Substitutions in a nanobody modelled against an Enterococcus CdiI protein

The starting design is a 122-residue nanobody that sits against a mostly helical surface of its target, a CdiI immunity protein domain-containing protein from Enterococcus. All structures and changes in binding described here are computed, and none is confirmed by measurement.

Target sequence: MNNFFKYIEKGLSGEIDFFKFSIDLEHYLVDHYEEMCSENKEATLYLNDILPEETEKIEPGMNPSNFYEQVKKIVEKSKTL

Starting design: EVQLVESGGGLVQPGGSLTLSCAASGFTFSIYIMAWYRQAPGKKRELVAGIFRNGLTYYMDSVKGRFTISRDNAKNSVYLQMNSLRAEDTAVYYCAARVRLPDSPQRIAIYWGQGTLVTVSS

Structure prediction before any mutation:
Amino acid sequence: MNNFFKYIEKGLSGEIDFFKFSIDLEHYLVDHYEEMCSENKEATLYLNDILPEETEKIEPGMNPSNFYEQVKKIVEKSKTL
Amino acid sequence: EVQLVESGGGLVQPGGSLTLSCAASGFTFSIYIMAWYRQAPGKKRELVAGIFRNGLTYYMDSVKGRFTISRDNAKNSVYLQMNSLRAEDTAVYYCAARVRLPDSPQRIAIYWGQGTLVTVSS
Repeated sequence: MNNFFKYIEKGLSGEIDFFKFSIDLEHYLVDHYEEMCSENKEATLYLNDILPEETEKIEPGMNPSNFYEQVKKIVEKSKTL
Repeated sequence: EVQLVESGGGLVQPGGSLTLSCAASGFTFSIYIMAWYRQAPGKKRELVAGIFRNGLTYYMDSVKGRFTISRDNAKNSVYLQMNSLRAEDTAVYYCAARVRLPDSPQRIAIYWGQGTLVTVSS
């Protein structure tokens, strides 16, 4: 899970456009599903259940603040699982 | 059977135009984004343009103003109109469908076509 958390930190820094980050996050979940499950299955199932609800809401040009806040909350909860 | 079939690739001179087509069939799940990606030799696959279920479109900066994505709901198809083509646009272009899988622990799937080659050569 450390690679996933490092990826999230980079995305939340604002260095990457937030819409591109939301798209890339979905790709990460798809491409790394098996790796993430082998590291922590419960956290991976939680992340796959709830993160797509947030990324689905994202449109170009919207205010990213709520998206960043929700992703932070979700990821912090996943660390307790 | 889920299928995405691209067509319309070919050889074109710089400044020329092409229209790519992607026909989707066999999907039993909701498709919420249809998108075009491209992969040039030795490069990673990159997003080009996408269209949401609600019709909202988006483009990467490198193609804004030159490419237009559209859809035809009756044909279950998406199109990429490519104008003012440059050598840098040479790539295999892939159609992608992002779907929600409500009955799966992995809630998102991305389906890919086999690609169509676009060559821009002077």

Numbering runs sequentially along each chain, without an antibody scheme, and all substitutions are in the binder. In its CDR3, R98, R100 and R107 form salt bridges with target E26, E56 and D49, respectively, while I108 and I110 rest against target V30. Framework residues Y37 and W112 meet target H27, Y32 in CDR1 hydrogen-bonds to target E26, and CDR2 covers target F19, E59 and P60. Each step modifies the baseline, the best design so far, and is compared with it.

1. Problem: Does I33L strengthen the binder's hold on the target? Solution: No, predicted binding stays roughly where it was. This CDR1 residue only grazes target I23, whether it is isoleucine or leucine. Moving a branch on a hydrophobic side chain probably matters little at such a light contact. I33 stays.

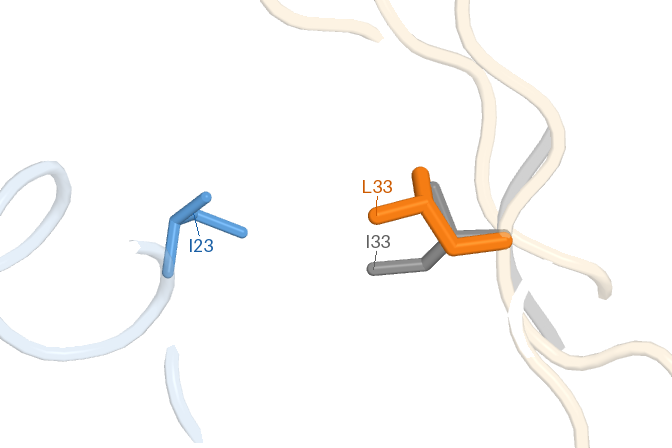
I33L beside target I23, with the old side chain in gray, the new one in orange and target residues in blue. These views use one predicted model apiece and draw its polar contacts as dashes; a bond that most other predictions lack is treated as absent in the text.

2. Problem: Is Q106M worth making? Solution: Probably not; binding is predicted to fall. In CDR3, Q106 hydrogen-bonds to the backbone of target V30 and lies against target Y33. The variant cannot be placed reliably, so its contacts are unknown, but methionine lacks the amide that could make that bond, a plausible cost. Q106 is retained.

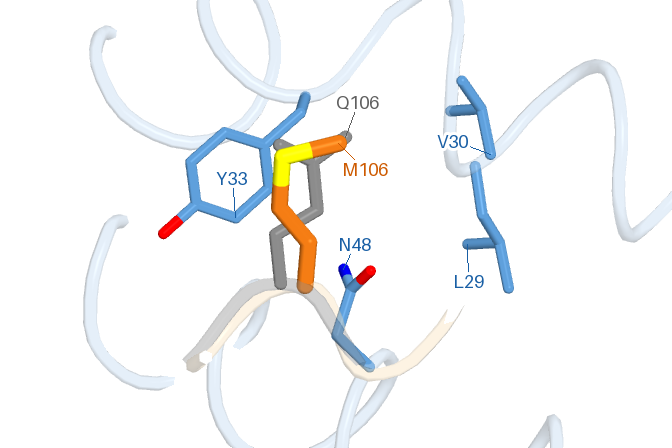
Q106M with target L29, V30, Y33 and N48.

3. Problem: How does N54H alter the interaction with the target? Solution: It leaves the modelled interaction about as strong as before. N54 in CDR2 just brushes target E59, whereas histidine hydrogen-bonds to it. The new bond may only repay the cost of taking polar groups out of water. The baseline is unchanged.

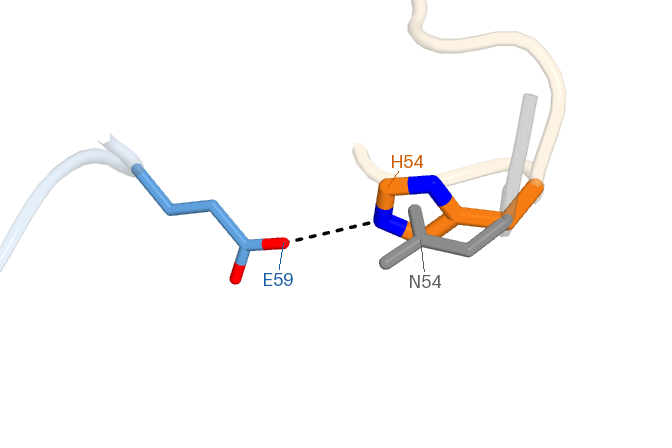
N54H beside target E59.

4. Problem: If I108F were adopted, would it be worth keeping? Solution: No, predicted binding declines sharply. I108 in CDR3 nestles against target E26, V30 and P52, and the phenylalanine variant has no dependable pose. A rigid ring may be too bulky for a site that suits a compact, branched side chain. I108 stays.

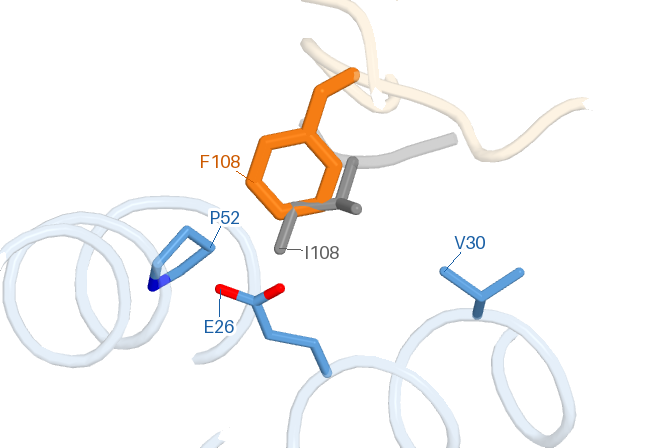
I108F laid onto the earlier design's pose, with target E26, V30 and P52.

5. Problem: Is the R98H variant predicted to improve on the baseline? Solution: Yes, by a large margin. R98 in CDR3 leans on target I23 and forms a salt bridge with target E26. Histidine keeps the I23 contact and hydrogen-bonds to both E26 and H27 of the target. Elsewhere, binder I33 and L47 settle against target I23, while binder Y32 loses its hydrogen bond to target E26 and meets target E56. The shorter polar side chain seems to let neighbouring surfaces fit more closely. R98H joins the baseline.

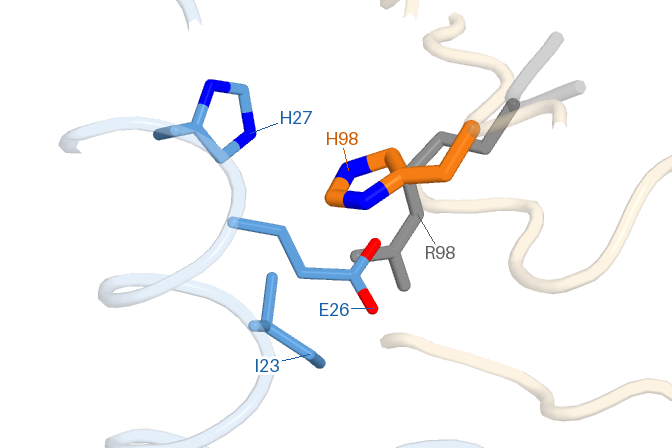
R98H with target I23, E26 and H27.

6. Problem: Do H98T and P105L together strengthen the binder's hold? Solution: No, computed binding gets much weaker. In CDR3, H98 bonds to target E26 and H27, while P105 only skims target Y33, L45 and N48. The variant's placement is uncertain. Threonine may be too short to replace histidine's bonds, and losing proline may loosen the loop, but the effects cannot be separated. Neither is kept.

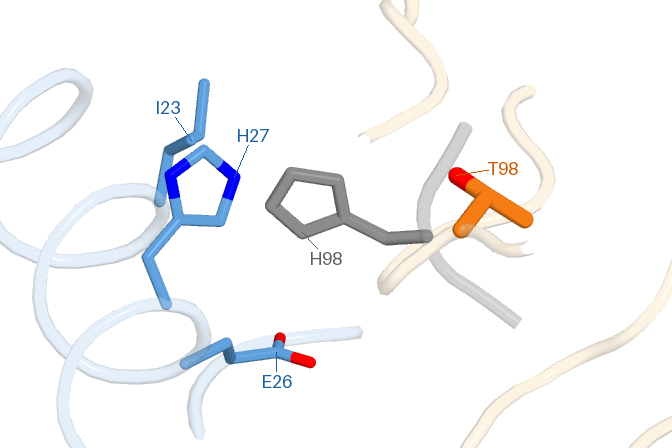
H98T with target I23, E26 and H27.

7. Problem: What about Q106R with I108F: is it worth it? Solution: Probably not; weaker binding is expected. R106 stays against target Y33 but lacks glutamine's bond to the target V30 backbone. F108 retains isoleucine's contacts and adds target L29 and N48. Among other shifts, binder Y32 regains its hydrogen bond to target E26, while binder R100 loses a salt bridge to that residue and its packing against target E56. The added surface apparently fails to offset the losses, and both substitutions are dropped.

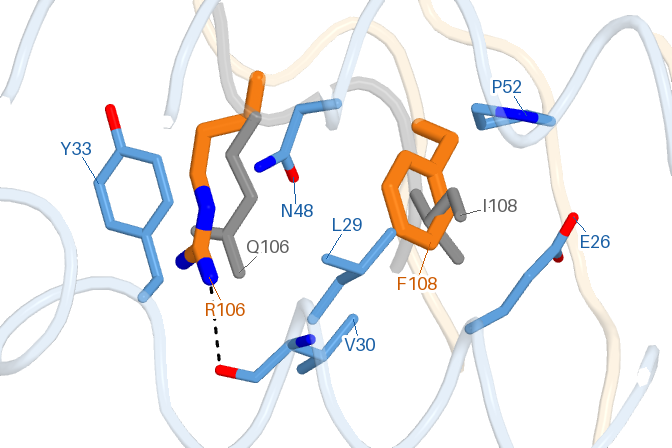
Q106R and I108F with target E26, L29, V30, Y33, N48 and P52.

8. Problem: How do F52E and L56Y alter the interaction? Solution: The predicted interaction is greatly diminished. In the baseline's CDR2, F52 covers target F19 and I23, and L56 touches target F19 and P60. No trustworthy pose emerges for the variant. A negative charge may suit this hydrophobic patch poorly, especially near target E59, or tyrosine may crowd it. The baseline stands.

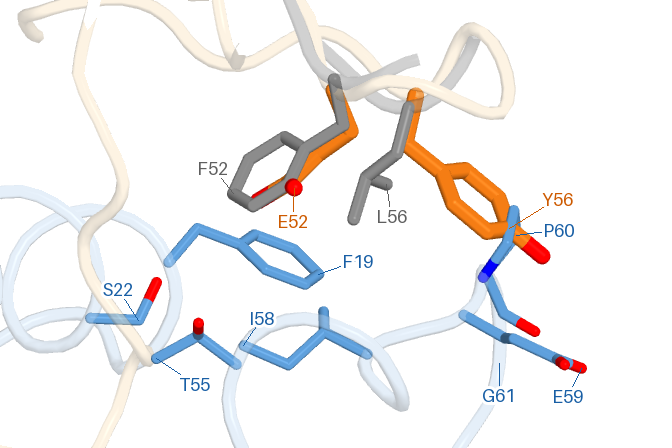
F52E and L56Y laid onto the earlier design's pose, with target residues including F19, I58, E59 and P60.

9. Problem: Would I108Y and I110Y be worth keeping as a pair? Solution: No, modelled binding declines. In CDR3, Y108 keeps target E26 and P52 but trades target V30 for L29 and L51. Y110 retains target H27 and V30 and adds a hydrogen bond to target D31. These contacts do not readily explain the decline, although it agrees with the other variants bearing a ring at 108. Both isoleucines stay.

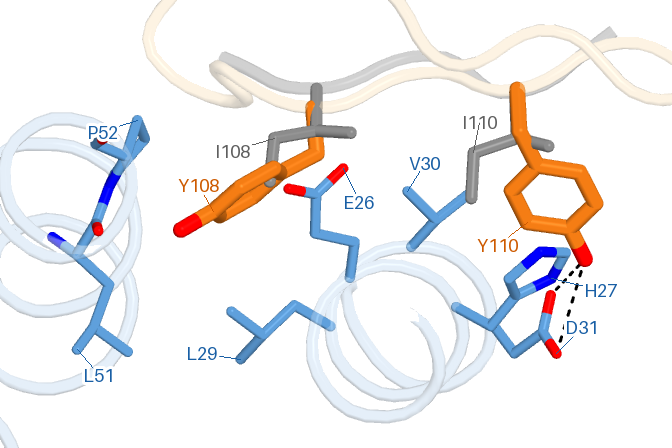
I108Y and I110Y with target E26, H27, L29, V30, D31, L51 and P52.

10. Problem: Is I33K predicted to be an improvement on the baseline? Solution: No, it is a setback. Isoleucine's contact with target I23 gives way to a lysine salt bridge with target E26 and a hydrogen bond to the target T55 backbone. Binder R53 gains a salt bridge with target E56, but binder R100 loses its own with target E26. Lysine may be competing with R100 while giving up useful hydrophobic contact. I33 remains.

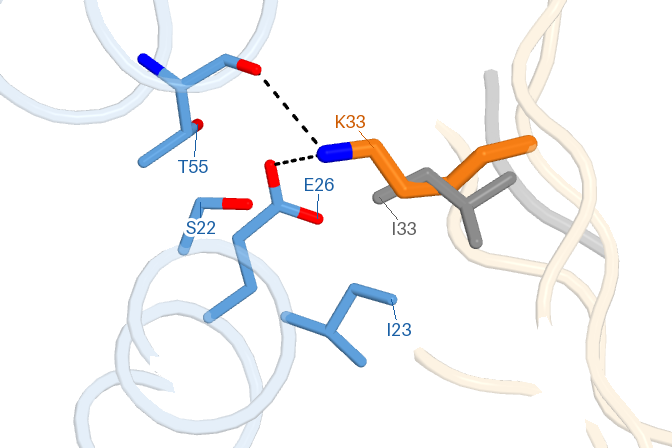
I33K with target S22, I23, E26 and T55.

11. Problem: Does N54H strengthen the hold now that the baseline carries H98? Solution: No, predicted binding gets far weaker. N54 now hydrogen-bonds to the backbone of target I58, and the histidine variant cannot be positioned with confidence. The same substitution is neutral in step 3, where N54 hardly meets the target, which suggests that a more closely seated CDR2 has less room for the ring. N54 stays.

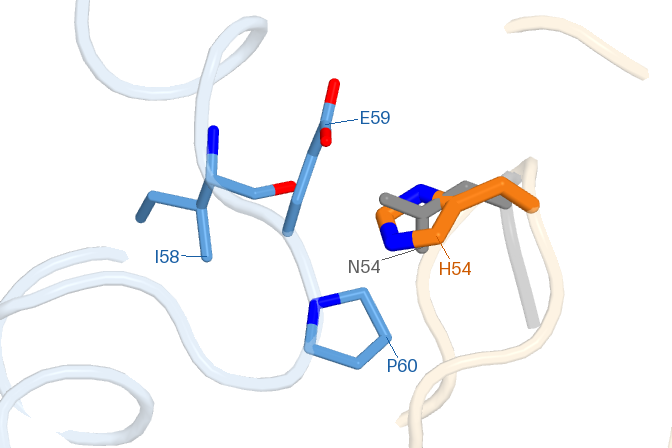
N54H laid onto the earlier design's pose, with target I58, E59 and P60.

12. Problem: Is T57I worthwhile? Solution: Not for binding; little change is expected. Threonine and isoleucine both make only glancing contact with target F19 from this CDR2 position, which is probably too peripheral for extra hydrophobicity to count. Binder L56 picks up target I58 without evident benefit. T57 is retained.

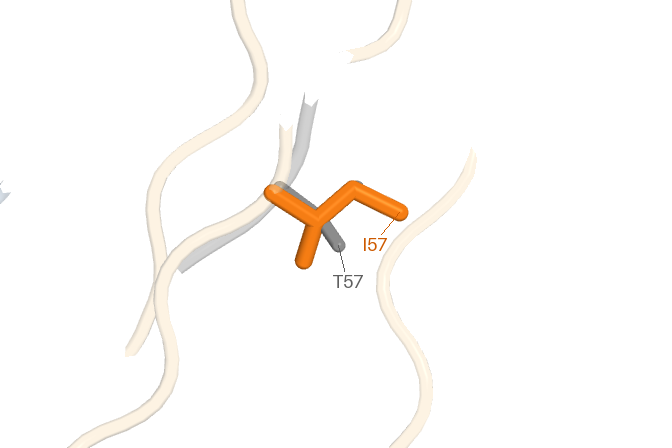
T57I, with no target residue close enough to be drawn.

13. Problem: How does R107N affect the interaction? Solution: Its computed strength is essentially unaltered. R107 in CDR3 lies against target N48 and forms a salt bridge with target D49. Asparagine instead hydrogen-bonds to the target N48 backbone, and binder I108 reaches target L29. These gains may balance the lost charge pair. The baseline keeps R107.

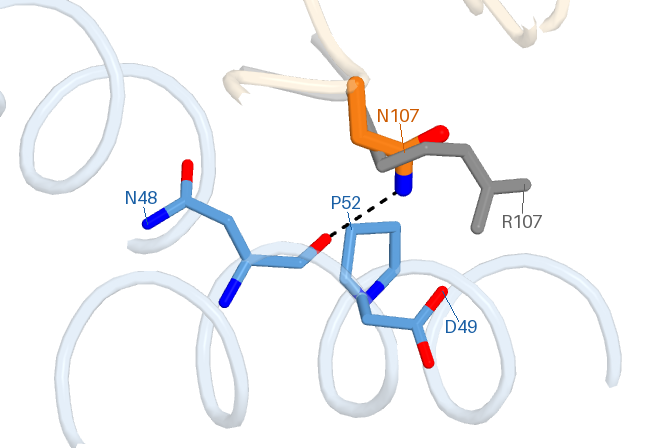
R107N with target N48, D49 and P52.

14. Problem: If I108T and I110K were adopted, would they be worth keeping? Solution: No, predicted binding drops steeply. The two isoleucines share target V30, with I108 also on target E26 and P52 and I110 on target H27. The variant yields no reliable model of the complex. Polar and charged replacements probably strip this patch of its hydrophobic cover, though neither can be blamed alone. Both are discarded.

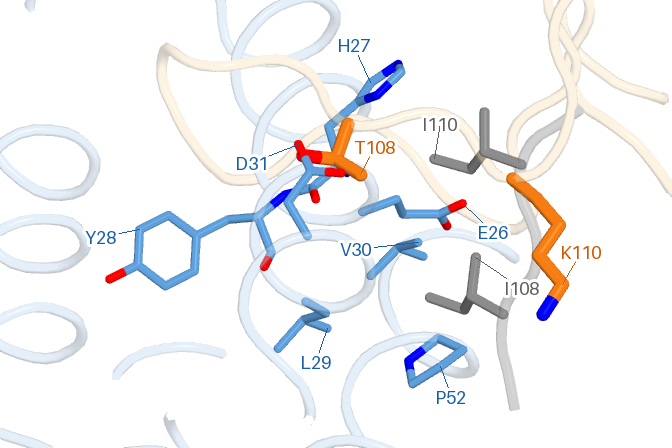
I108T and I110K laid onto the earlier design's pose, with target residues including E26, H27, V30 and P52.

15. Problem: Is the variant with Y32N and F52N predicted to improve on the baseline? Solution: Yes, it is an improvement in the prediction. In CDR1, N32 touches target E56 as tyrosine does. In CDR2, N52 keeps target F19, gives up target I23 and hydrogen-bonds to the target I58 backbone. Binder I33 also gains target F19, while binder R53 forms a salt bridge with target E56 and binder N54 bonds to that residue's backbone. Small, neutral amides may let the loops draw nearer, but neither substitution is tested alone. Both enter the baseline.

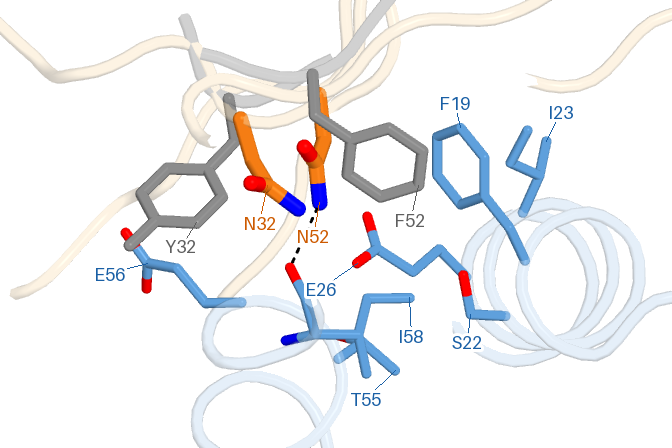
Y32N and F52N with target residues including F19, I23, E56 and I58.

16. Problem: Does S30G tighten the binder's hold? Solution: No, modelled binding stays about level. Neither serine nor glycine makes lasting contact with the target from this CDR1 position, which likely explains the result. The salt bridge between binder R53 and target E56 disappears at no apparent cost. S30 stays.

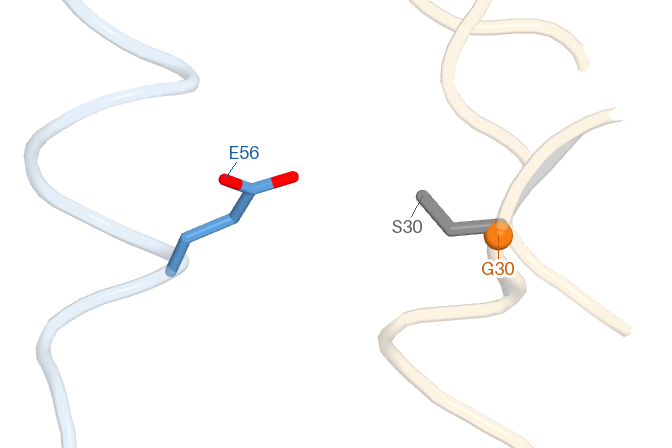
S30G with target E56.

17. Problem: Is N54V worth making? Solution: Not for binding; no real change is predicted. Valine stays against target E59 but loses asparagine's hydrogen bonds to the backbone of target E56 and I58, and packing shifts at binder N32, L56 and R107. The contacts do not explain why this costs so little, though compact size may matter more here than hydrogen bonding. N54 is retained.

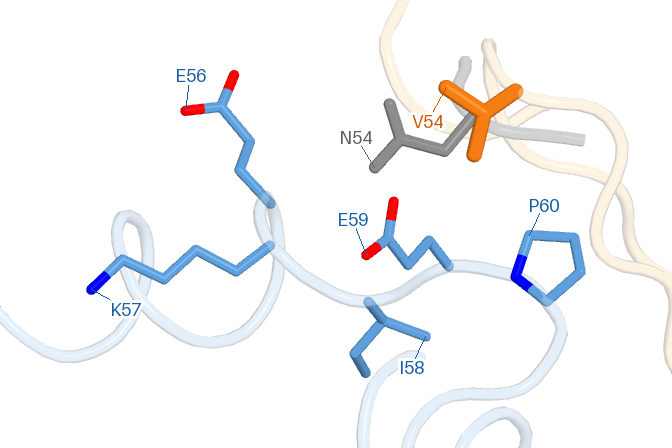
N54V with target E56, K57, I58, E59 and P60.

18. Problem: How does R53S alter the interaction? Solution: Predicted binding is much the same. R53 in CDR2 forms a salt bridge with target E56, whereas serine has no persistent partner. As in step 16, the bridge appears dispensable, perhaps because water competes for both charges. R53 stays.

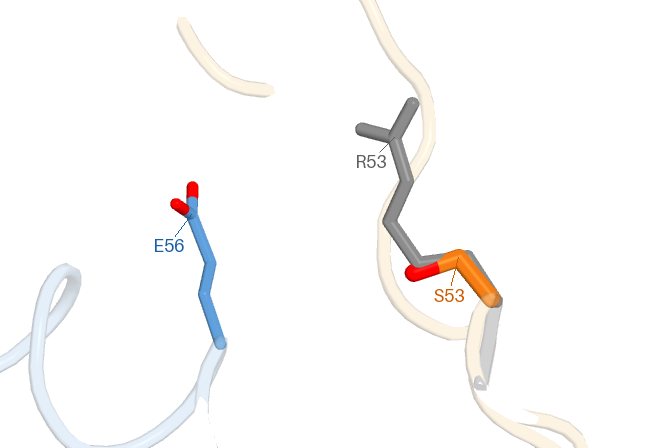
R53S with target E56.

The best design overall carries Y32N, F52N and R98H. It is predicted to bind far better than the starting design, and its interface is modelled with confidence.

Final design: EVQLVESGGGLVQPGGSLTLSCAASGFTFSINIMAWYRQAPGKKRELVAGINRNGLTYYMDSVKGRFTISRDNAKNSVYLQMNSLRAEDTAVYYCAAHVRLPDSPQRIAIYWGQGTLVTVSS

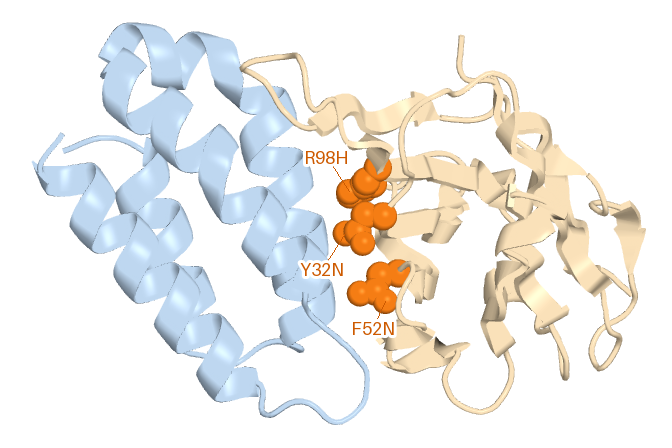
The whole final complex, with the target in pale blue, the binder in pale orange and the side chains of Y32N, F52N and R98H as orange spheres.

The predictions favor a binder that fits closely around target I23, E26, H27 and V30. The clearest preference is for histidine at binder position 98, compact yet able to bond to target E26 and H27. Branched hydrophobic side chains suit binder positions 108 and 110, over target V30, and position 33, against target F19 and I23. Binder Q106 supplies an amide for the target V30 backbone. Binder R100 pairs with target E26 and E56, and binder Y37 and W112 meet target H27, although these positions are never varied.

Toward target E56 through P60, the predictions favor small, neutral amides at binder positions 32 and 52, taken together, and a compact residue at 54. Binder positions 30, 53, 57 and 107 tolerate the substitutions tried, even where a salt bridge is lost.

The predictions argue against rings at binder position 108, lysine at 33, methionine at 106 and histidine at 54 alongside H98. They also disfavor the pairs H98T with P105L, F52E with L56Y, and I108T with I110K. On this target, close fit appears to count for more than added bulk or extra salt bridges.